# Editing an antibody against a basic patch on LexA

An arginine on a loop of LexA, the repressor of the bacterial SOS response, offers a binder several holds: a positive charge, hydrogen-bonding groups and a greasy stem. Nearby strands mix more basic residues with valines and isoleucines.

The target sequence: MNEQDKWDKNSSKTIDIPLLGVVACGVPMLAEENILERIPIDTNIAKPPYKYFLLRAKGTSMNKKDIEEGDLLLVRVQSTANNGDIVVALVNDEATVKEYRKVGNIVVLKPHSTDPDNKRIILTENLVIQGIVVLVIPRV

The starting antibody Fv: VH: DVQLKQSGPGLVQPSQSLSITCTVSGFSSTNYADHWVRQSPGKGLEWLGVITYDGSTKYNAAFISRLTISKDNSKSQVFFKMNSLQANDTGIYYCGRGETEDVIQYWGQGTSVTVSS VL: DIQMTQTTSSLSASLGDRVTISCRASQDIDDDLNWYQQKPDGTVKLLIYYADILYSGVPSRFSGSGSGTDYSLTISNLEQEDIATYFCQQFDNGRVTFGGGTKLEIK

Backbone model:
């Protein structure tokens, strides 16, 4: 095995993941005007064939789950969630990051926050899931 | 309409095993958990354990050495087996299902179990 | 382990009364609490989940309230079919603890 073969084998381990500026209803998330930059992520983390985006965390609604303002969230693109997933969702056209819980026709989006003003959101419909958070990359 | 039907013997001799089968009908979700709960005479409800759709289990530490919860998803059945029963294991045993492991939305009719010498 | 305490084990009230049943957790459980009704024949039903959300098909005379460590179930306009034992239940990652129950009788 020559040096070039070893090099080529090692160089195949990352994928460029878009960091988005906006998560909004009716705007294509991956349009070039919405991509702030592309960040290489290990394919053992961002696994094909799934699609991903990065989002920078804002606010304190999930700080008891170690999501601090400024952290990068690796989000796997999907329109559904399981109970216990941390979702990126649109509620009244505004993005929120919460724990997803569903029983019957009721969805509860639960914060995990040290701020008691961060309230759970109870919905019977009109939830748009953009994806689930699969990794938190702390701000340095 | 969701129904949980429990089957199993009601009279068990000391040191023998208790087996209860919970058969679920009318449930259409693929994300669910099944709990087992008992009620002894003069006591409240006591949680025994849970099994999720993927087969993962959690047990009350007081019962983990003698309790096995298992399932057969193709038959919509959940199985409860507890070994080494004694008189203080007398009570009513329930299965319960929820779309999440947090909430028991549907309960079986209960299985009255008497452990006699 | 989180312990759930229902200090009132038995309670009598008249038809049409408003009844409040209390439940206290040994630590903050962040609204992770459910209420169940057990009829005299042993039938158990969910009433309230996540502290204050009424389960589908449950009469609106039932309501839940509370936060932190202190929670309550309220039954307004008490009816004969409300004769039952009421249990609170906390949850923590699939693990469950029940309160001791409050038996409600109608005088």
């Amino acid at each position: 095995m020559n040096e070039q073969d070893k090099w080529d084998k090692n160089s195949s381990k990352t994928i460029d993941i878009p960091l988005l500026g906006v998560v909004a209803c009716g705007v294509p998330m991956l349009a070039e005007e919405n991509i702030l930059e592309r960040i290489p992520i290990d394919t053992n983390i961002a696994k094909p064939p799934y699609k991903y985006f990065l989002l920078r965390a804002k606010g304190t609604s999930m700080n008891k789950k170690d999501i601090e303002e400024g952290d990068l969230l690796l989000v796997r693109v999907q329109s559904t969630a399981n109970n216990g997933d941390i979702v990126v969702a649109l509620v009244n056209d505004e993005a929120t990051v919460k724990e997803y819980r569903k029983v019957g026709n009721i969805v509860v989006l639960k914060p995990h926050s040290t701020d008691p003003d961060n309230k759970r959101i109870i919905l019977t419909e009109n939830l748009v899931i953009q994806g689930i958070v699969v990794l938190v990359i702390p701000r340095v | 309409d969701v129904q949980l039907k429990q089957s199993g013997p009601g009279l068990v001799q000391p040191s023998q095993s208790l087996s209860i089968t919970c058969t679920v009908s009318g449930f259409s979700s693929t994300n669910y958990a099944d709990h087992w709960v008992r009620q002894s005479p003069g006591k409240g409800l006591e949680w025994l354990g849970v099994i999720t759709y993927d087969g993962s289990t959690k047990y009350n530490a007081a019962f983990i050495s003698r309790l096995t919860i298992s399932k057969d998803n193709s038959k919509s059945q959940v199985f409860f087996k507890m070994n080494s029963l004694q008189a203080n294991d007398t009570g009513i045993y329930y299965c319960g299902r929820g779309e999440t492991e947090d909430v028991i939305q549907y309960w079986g009719q209960g299985t009255s179990v008497t452990v006699s010498s | 382990d989180i312990q759930m305490t229902q200090t009132t084990s038995s309670l009598s009230a008249s038809l049409g009364d408003r009844v409040t049943i209390s439940c206290r957790a040994s630590q903050d459980i962040d609204d992770d609490l459910n209420w169940y009704q057990q009829k005299p024949d042993g039938t158990v039903k969910l009433l309230i989940y996540y502290a204050d959300i009424l389960y589908s098909g449950v009469p609106s005379r039932f309501s839940g309230s509370g936060s932190g460590t202190d929670y309550s179930l309220t039954i307004s306009n008490l009816e004969q079919e409300d004769i039952a034992t009421y249990f609170c239940q906390q949850f923590d990652n699939g693990r469950v603890t029940f309160g001791g129950g409050t038996k409600l009788e109608i005088k």

Numbering runs sequentially along each chain. Every structure and outcome here is computed, and none is measured.

At the start, light-chain aspartates pair with LexA Arg101, Lys110 and Arg120, while the heavy chain reaches LexA Asn83, Val103 and Gly104.

## Heavy-chain N31Q + light-chain D32Q

Heavy-chain Asn31 grazes LexA Asn82, and light-chain Asp32 forms salt bridges with LexA Arg101 and Lys110. Neither this candidate nor the running best is predicted to be the better binder, so the start stays.

Gln31 rests against Asn82, but Gln32 only brushes Lys110, and light-chain Asp30 loses that lysine. Heavy-chain Glu101 and Asp102 now pair with Arg101, perhaps compensating.

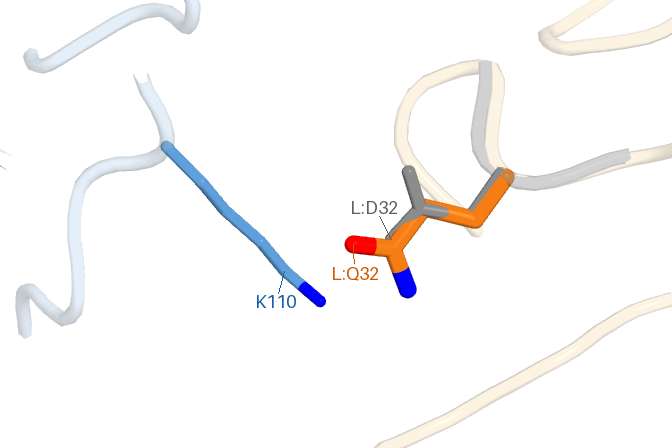
Light-chain D32Q near LexA Lys110, with the old binder laid onto the new pose; old side chains are gray, new ones orange and target residues blue. Here and below, any dashes link polar atoms that lie close in one sampled model; only those that persist from model to model count as bonds in the text.

## Heavy-chain N31R

This time Asn31, with its faint touch on LexA Asn82, changes alone. Relative to the running best, N31R seems to leave predicted complex formation unaffected and is set aside. The arginine hydrogen-bonds to Asn82, to little apparent benefit.

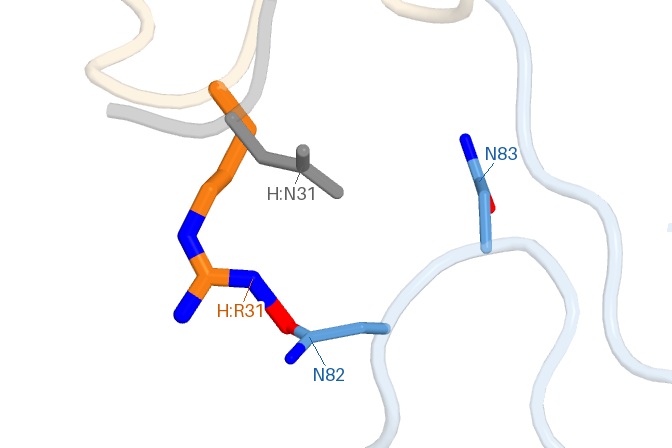
Heavy-chain N31R with LexA Asn82 and Asn83.

## Light-chain Y50F

Tyr50, in CDR-L2, lies against LexA Arg101 and Val108 and makes a backbone hydrogen bond with Arg120. Y50F behaves in the model as a binder equivalent to the running best and is not kept. Phenylalanine retains those contacts and adds LexA Val103, so the tyrosine hydroxyl looks dispensable.

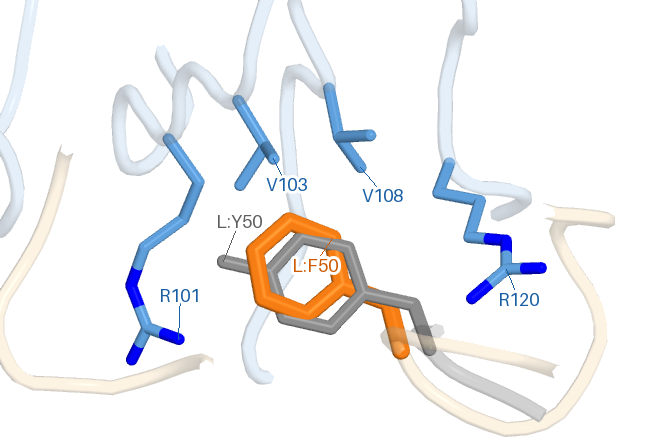
Light-chain Y50F with LexA Arg101, Val103, Val108 and Arg120.

## Heavy-chain D102V + light-chain D52R

Heavy-chain Asp102 skims LexA Arg101, while light-chain Asp52 forms a salt bridge with LexA Arg120. Together the edits make predicted binding much weaker and are dropped.

The complex cannot be placed reliably, so new contacts are unknown. Removing acids and adding an arginine opposite a basic patch plausibly causes repulsion, though neither edit is isolated.

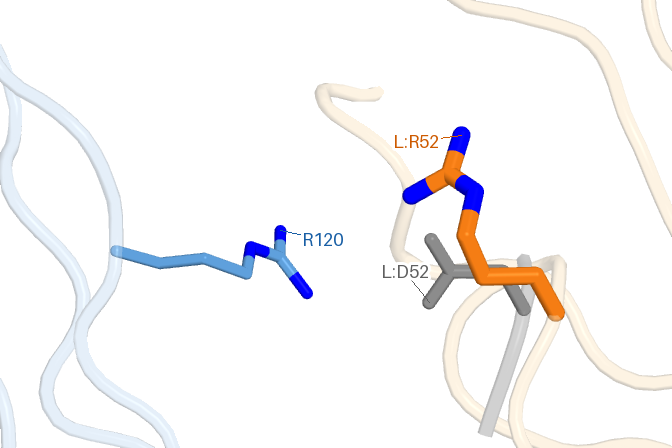
Light-chain D52R with LexA Arg120.

## Light-chain Y50H

Histidine replaces the tyrosine that leans on LexA Arg101 and Val108. The calculation suggests poorer binding, and tyrosine stays. His50 keeps Arg101 and the backbone bond with Arg120 but loses Val108, perhaps retaining a ring's bulk with less of its hydrophobic contact.

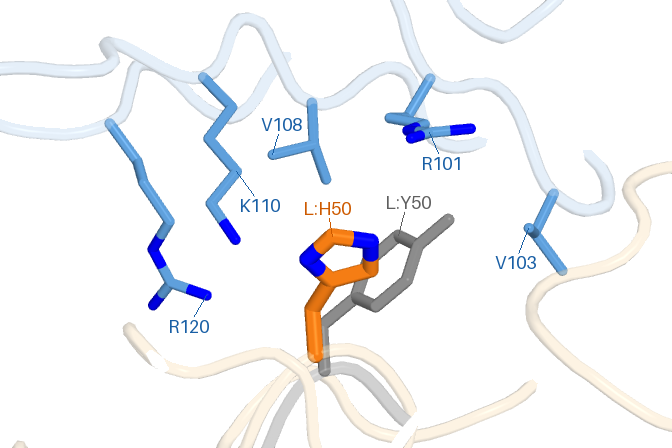
Light-chain Y50H with LexA Arg101, Val103, Val108, Lys110 and Arg120.

## Light-chain Y50T

The same tyrosine, against LexA Arg101 and Val108, now becomes threonine. Here the better predicted binder is the candidate, which becomes the running best.

Thr50 gives up the ring's packing and keeps only the backbone bond with Arg120. Contacts alone do not explain the gain; a small polar side chain may sit more comfortably among the arginines.

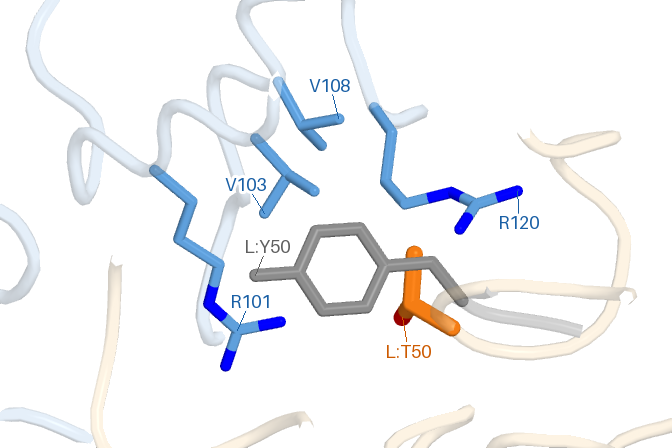
Light-chain Y50T with LexA Arg101, Val103, Val108 and Arg120.

## Heavy-chain T100R + light-chain T50Y

Heavy-chain Thr100 touches LexA Asn83, and light-chain Thr50 holds LexA Arg120 through a backbone bond. Relative to the running best, the pair seems to strongly disfavor complex formation in the model and is discarded.

Arg100 still meets Asn83, and Tyr50 covers LexA Arg101, Val103 and Val108. Restoring tyrosine undoes the previous gain, and extra positive charge may add to the cost.

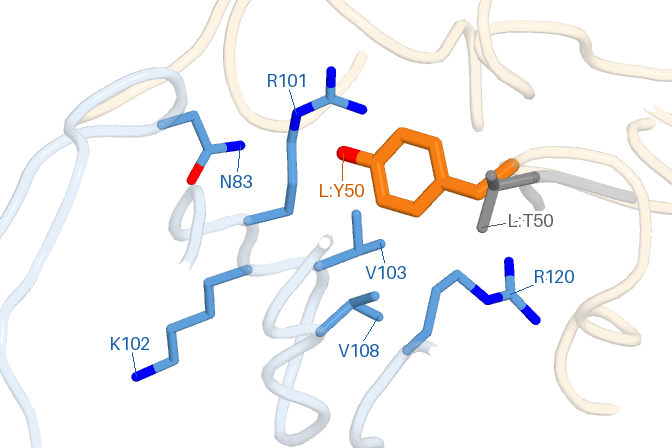
Light-chain T50Y with LexA Asn83, Arg101, Lys102, Val103, Val108 and Arg120.

## Light-chain D30E + Y49N

Asp30 grips LexA Lys110 by a salt bridge and a backbone hydrogen bond, while framework Tyr49 rests on LexA Val103. The candidate behaves as a badly compromised binder in the prediction and goes no further.

Glu30 keeps the backbone bond but shifts its salt bridge to LexA Lys64 and hydrogen-bonds to His112. Asn49 still touches Val103, with a smaller, polar surface. Either edit could be responsible.

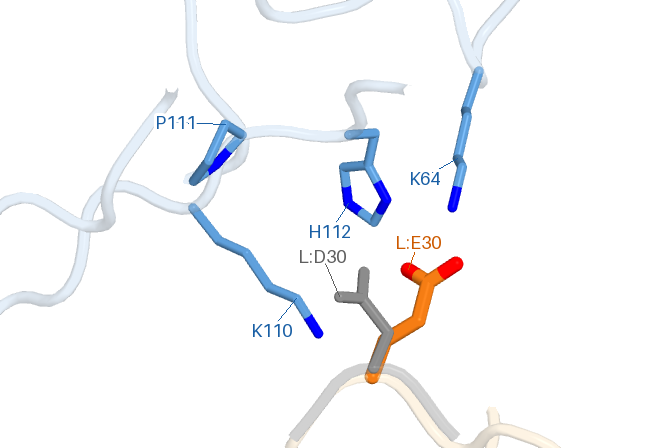
Light-chain D30E with LexA Lys64, Lys110, Pro111 and His112.

## Light-chain Y49D

Now Tyr49, the ring on LexA Val103, changes alone. Y49D makes predicted binding much weaker, so tyrosine stays.

Asp49 still touches Val103 and gains a salt bridge with LexA Arg101. However, light-chain Asp32 loses Arg101, light-chain Asp30 loses its salt bridge with Lys110, and heavy-chain Glu99 loses the Gly104 backbone. The acid apparently competes with an established pairing while suiting the valine poorly.

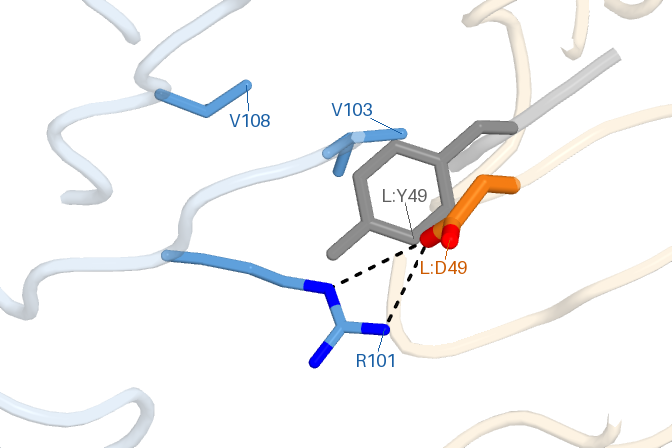
Light-chain Y49D with LexA Arg101, Val103 and Val108.

## Light-chain V96A

Val96, in CDR-L3, has no lasting contact with LexA. Modelling V96A suggests poorer binding, and valine stays.

Alanine makes no steady contact either. Heavy-chain Asp102 pairs with LexA Arg101 but also approaches the like-charged LexA Glu99, so the effect may come indirectly through loop positioning.

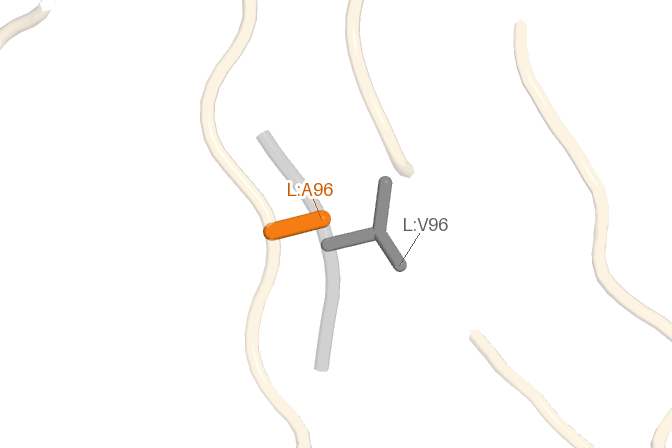
Light-chain V96A, with no target residue close enough to draw.

## Light-chain T50V

Thr50, backbone-bonded to LexA Arg120, trades its hydroxyl for a methyl. Of the two designs, the running best is predicted to bind better and remains.

Val50 keeps the bond and presses against Arg120, but light-chain Asp30 loses its salt bridge with Lys110. Since the shapes are similar, threonine's polarity probably matters along with its size.

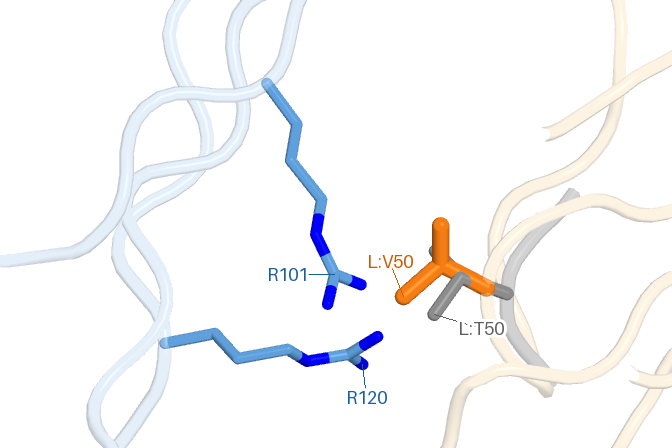
Light-chain T50V with LexA Arg101 and Arg120.

## Heavy-chain N31E

In the running best, Asn31 has no steady partner on LexA. N31E seems to leave modelled complex formation unaffected and is not adopted. Glutamate touches and hydrogen-bonds to LexA Asn82, but as with arginine, reaching it appears insufficient.

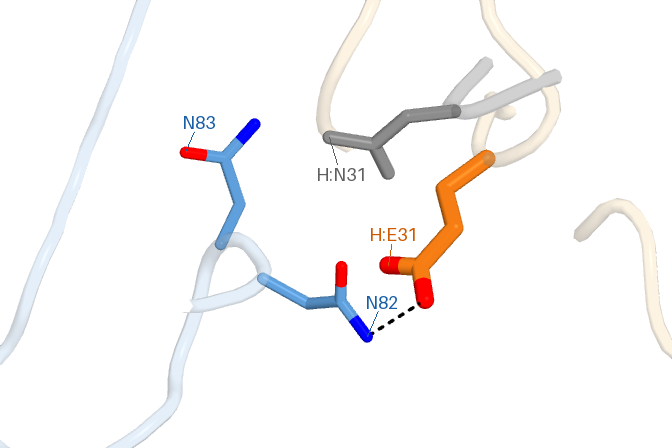
Heavy-chain N31E with LexA Asn82 and Asn83.

## Light-chain D31L

Asp31, in CDR-L1, only brushes LexA Lys110 and Arg120. D31L behaves as an improved binder in the prediction and becomes the running best.

Leucine settles against Arg120, likely along its hydrocarbon stem. That contact may be worth more than an acid that forms no salt bridge.

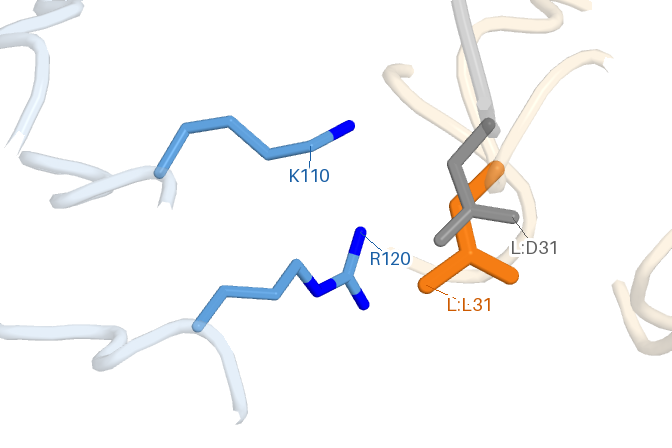
Light-chain D31L with LexA Lys110 and Arg120.

## Light-chain L31Q + F91V

Leu31 lies against LexA Arg120, and Phe91 grazes LexA Arg101. The edits make predicted binding weaker, and neither is kept.

Gln31 scarcely reaches Arg120, and Val91 has no steady target contact. Lost hydrophobic contact is a plausible cause, though each edit's share is unknown.

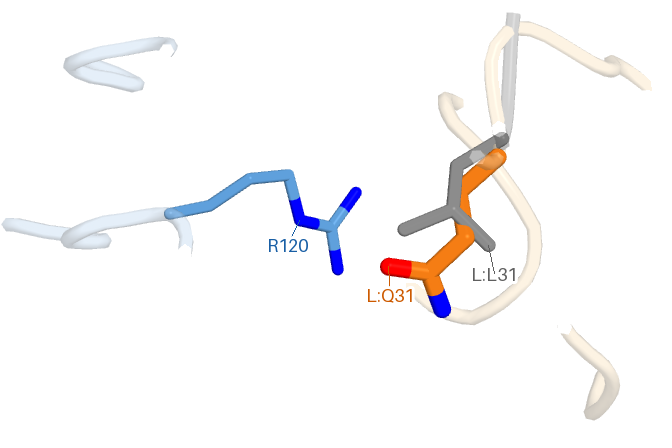
Light-chain L31Q with LexA Arg120.

## Heavy-chain N31R + A33V

Asn31 now lightly touches LexA Asn82, while Ala33 has no regular contact. The calculation suggests better binding, and both edits enter the running best.

Arg31 hydrogen-bonds to Asn82 and lies against it, whereas Val33 stays off the target. N31R alone was neutral in the starting design, so valine may help position the loop, but the intervening light-chain edits could also matter.

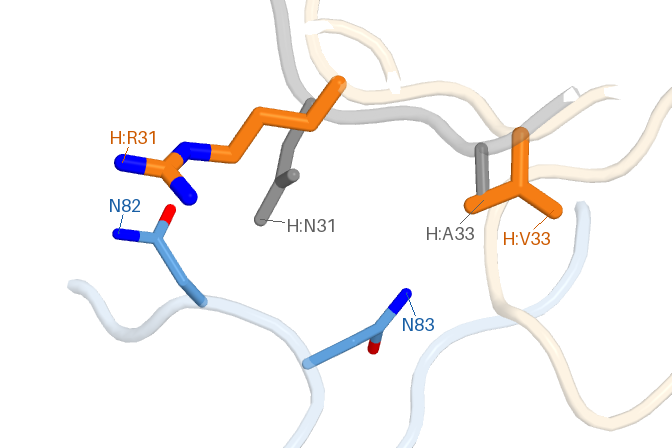
Heavy-chain N31R + A33V with LexA Asn82 and Asn83.

## Light-chain I29V

Ile29 makes no sustained contact with LexA. The running best is predicted to bind better than this candidate, so isoleucine stays. Valine makes no such contact either, leaving the loss unexplained; the larger residue may support CDR-L1.

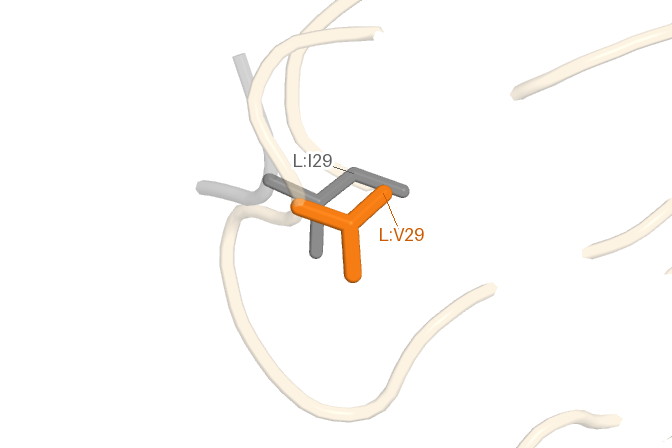
Light-chain I29V, with no target residue close enough to draw.

## The final design

The overall best carries heavy-chain N31R + A33V and light-chain D31L + Y50T: VH: DVQLKQSGPGLVQPSQSLSITCTVSGFSSTRYVDHWVRQSPGKGLEWLGVITYDGSTKYNAAFISRLTISKDNSKSQVFFKMNSLQANDTGIYYCGRGETEDVIQYWGQGTSVTVSS VL: DIQMTQTTSSLSASLGDRVTISCRASQDIDLDLNWYQQKPDGTVKLLIYTADILYSGVPSRFSGSGSGTDYSLTISNLEQEDIATYFCQQFDNGRVTFGGGTKLEIK

It is predicted to bind far better than the start, with moderate confidence in the modelled interface.

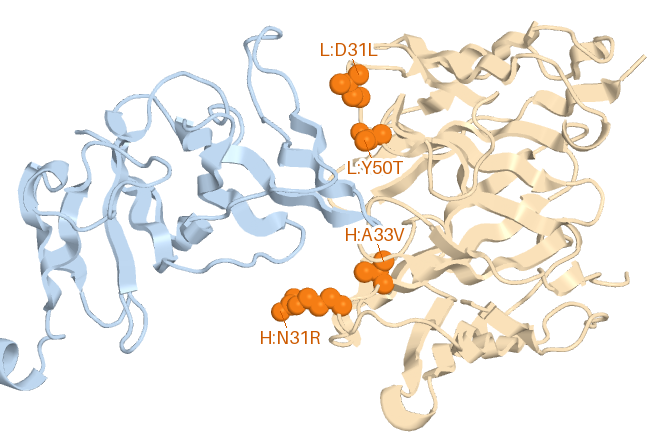
The final complex, with LexA pale blue, the antibody pale orange and side chains that differ from the start as orange spheres.

## What LexA wants from a binder

The predictions favor well-placed acids: light-chain Asp30 and Asp32 at LexA Lys110, light-chain Asp32 and heavy-chain Asp102 at Arg101, and light-chain Asp52 at Arg120. Around Arg120 they also favor hydrophobic leucine at light-chain 31 and small, polar threonine at light-chain 50, which in the final model adds a hydrogen bond to that arginine.

On LexA's hydrophobic residues, light-chain Tyr49 and Tyr55 cover Val103, and light-chain Ile53 meets Ile106 and Ile122. Heavy-chain Glu99 and Thr100 hold the Asn83 and Gly104 region. Heavy-chain Arg31 reaches Asn82, though it is favored only in a design that also has heavy-chain Val33.

The predictions discourage an acid at light-chain 49, a ring or valine at light-chain 50, and trimming light-chain Ile29 or Val96, even though neither holds the target. They also caution against positive charge facing the basic patch, although that evidence comes only from paired edits.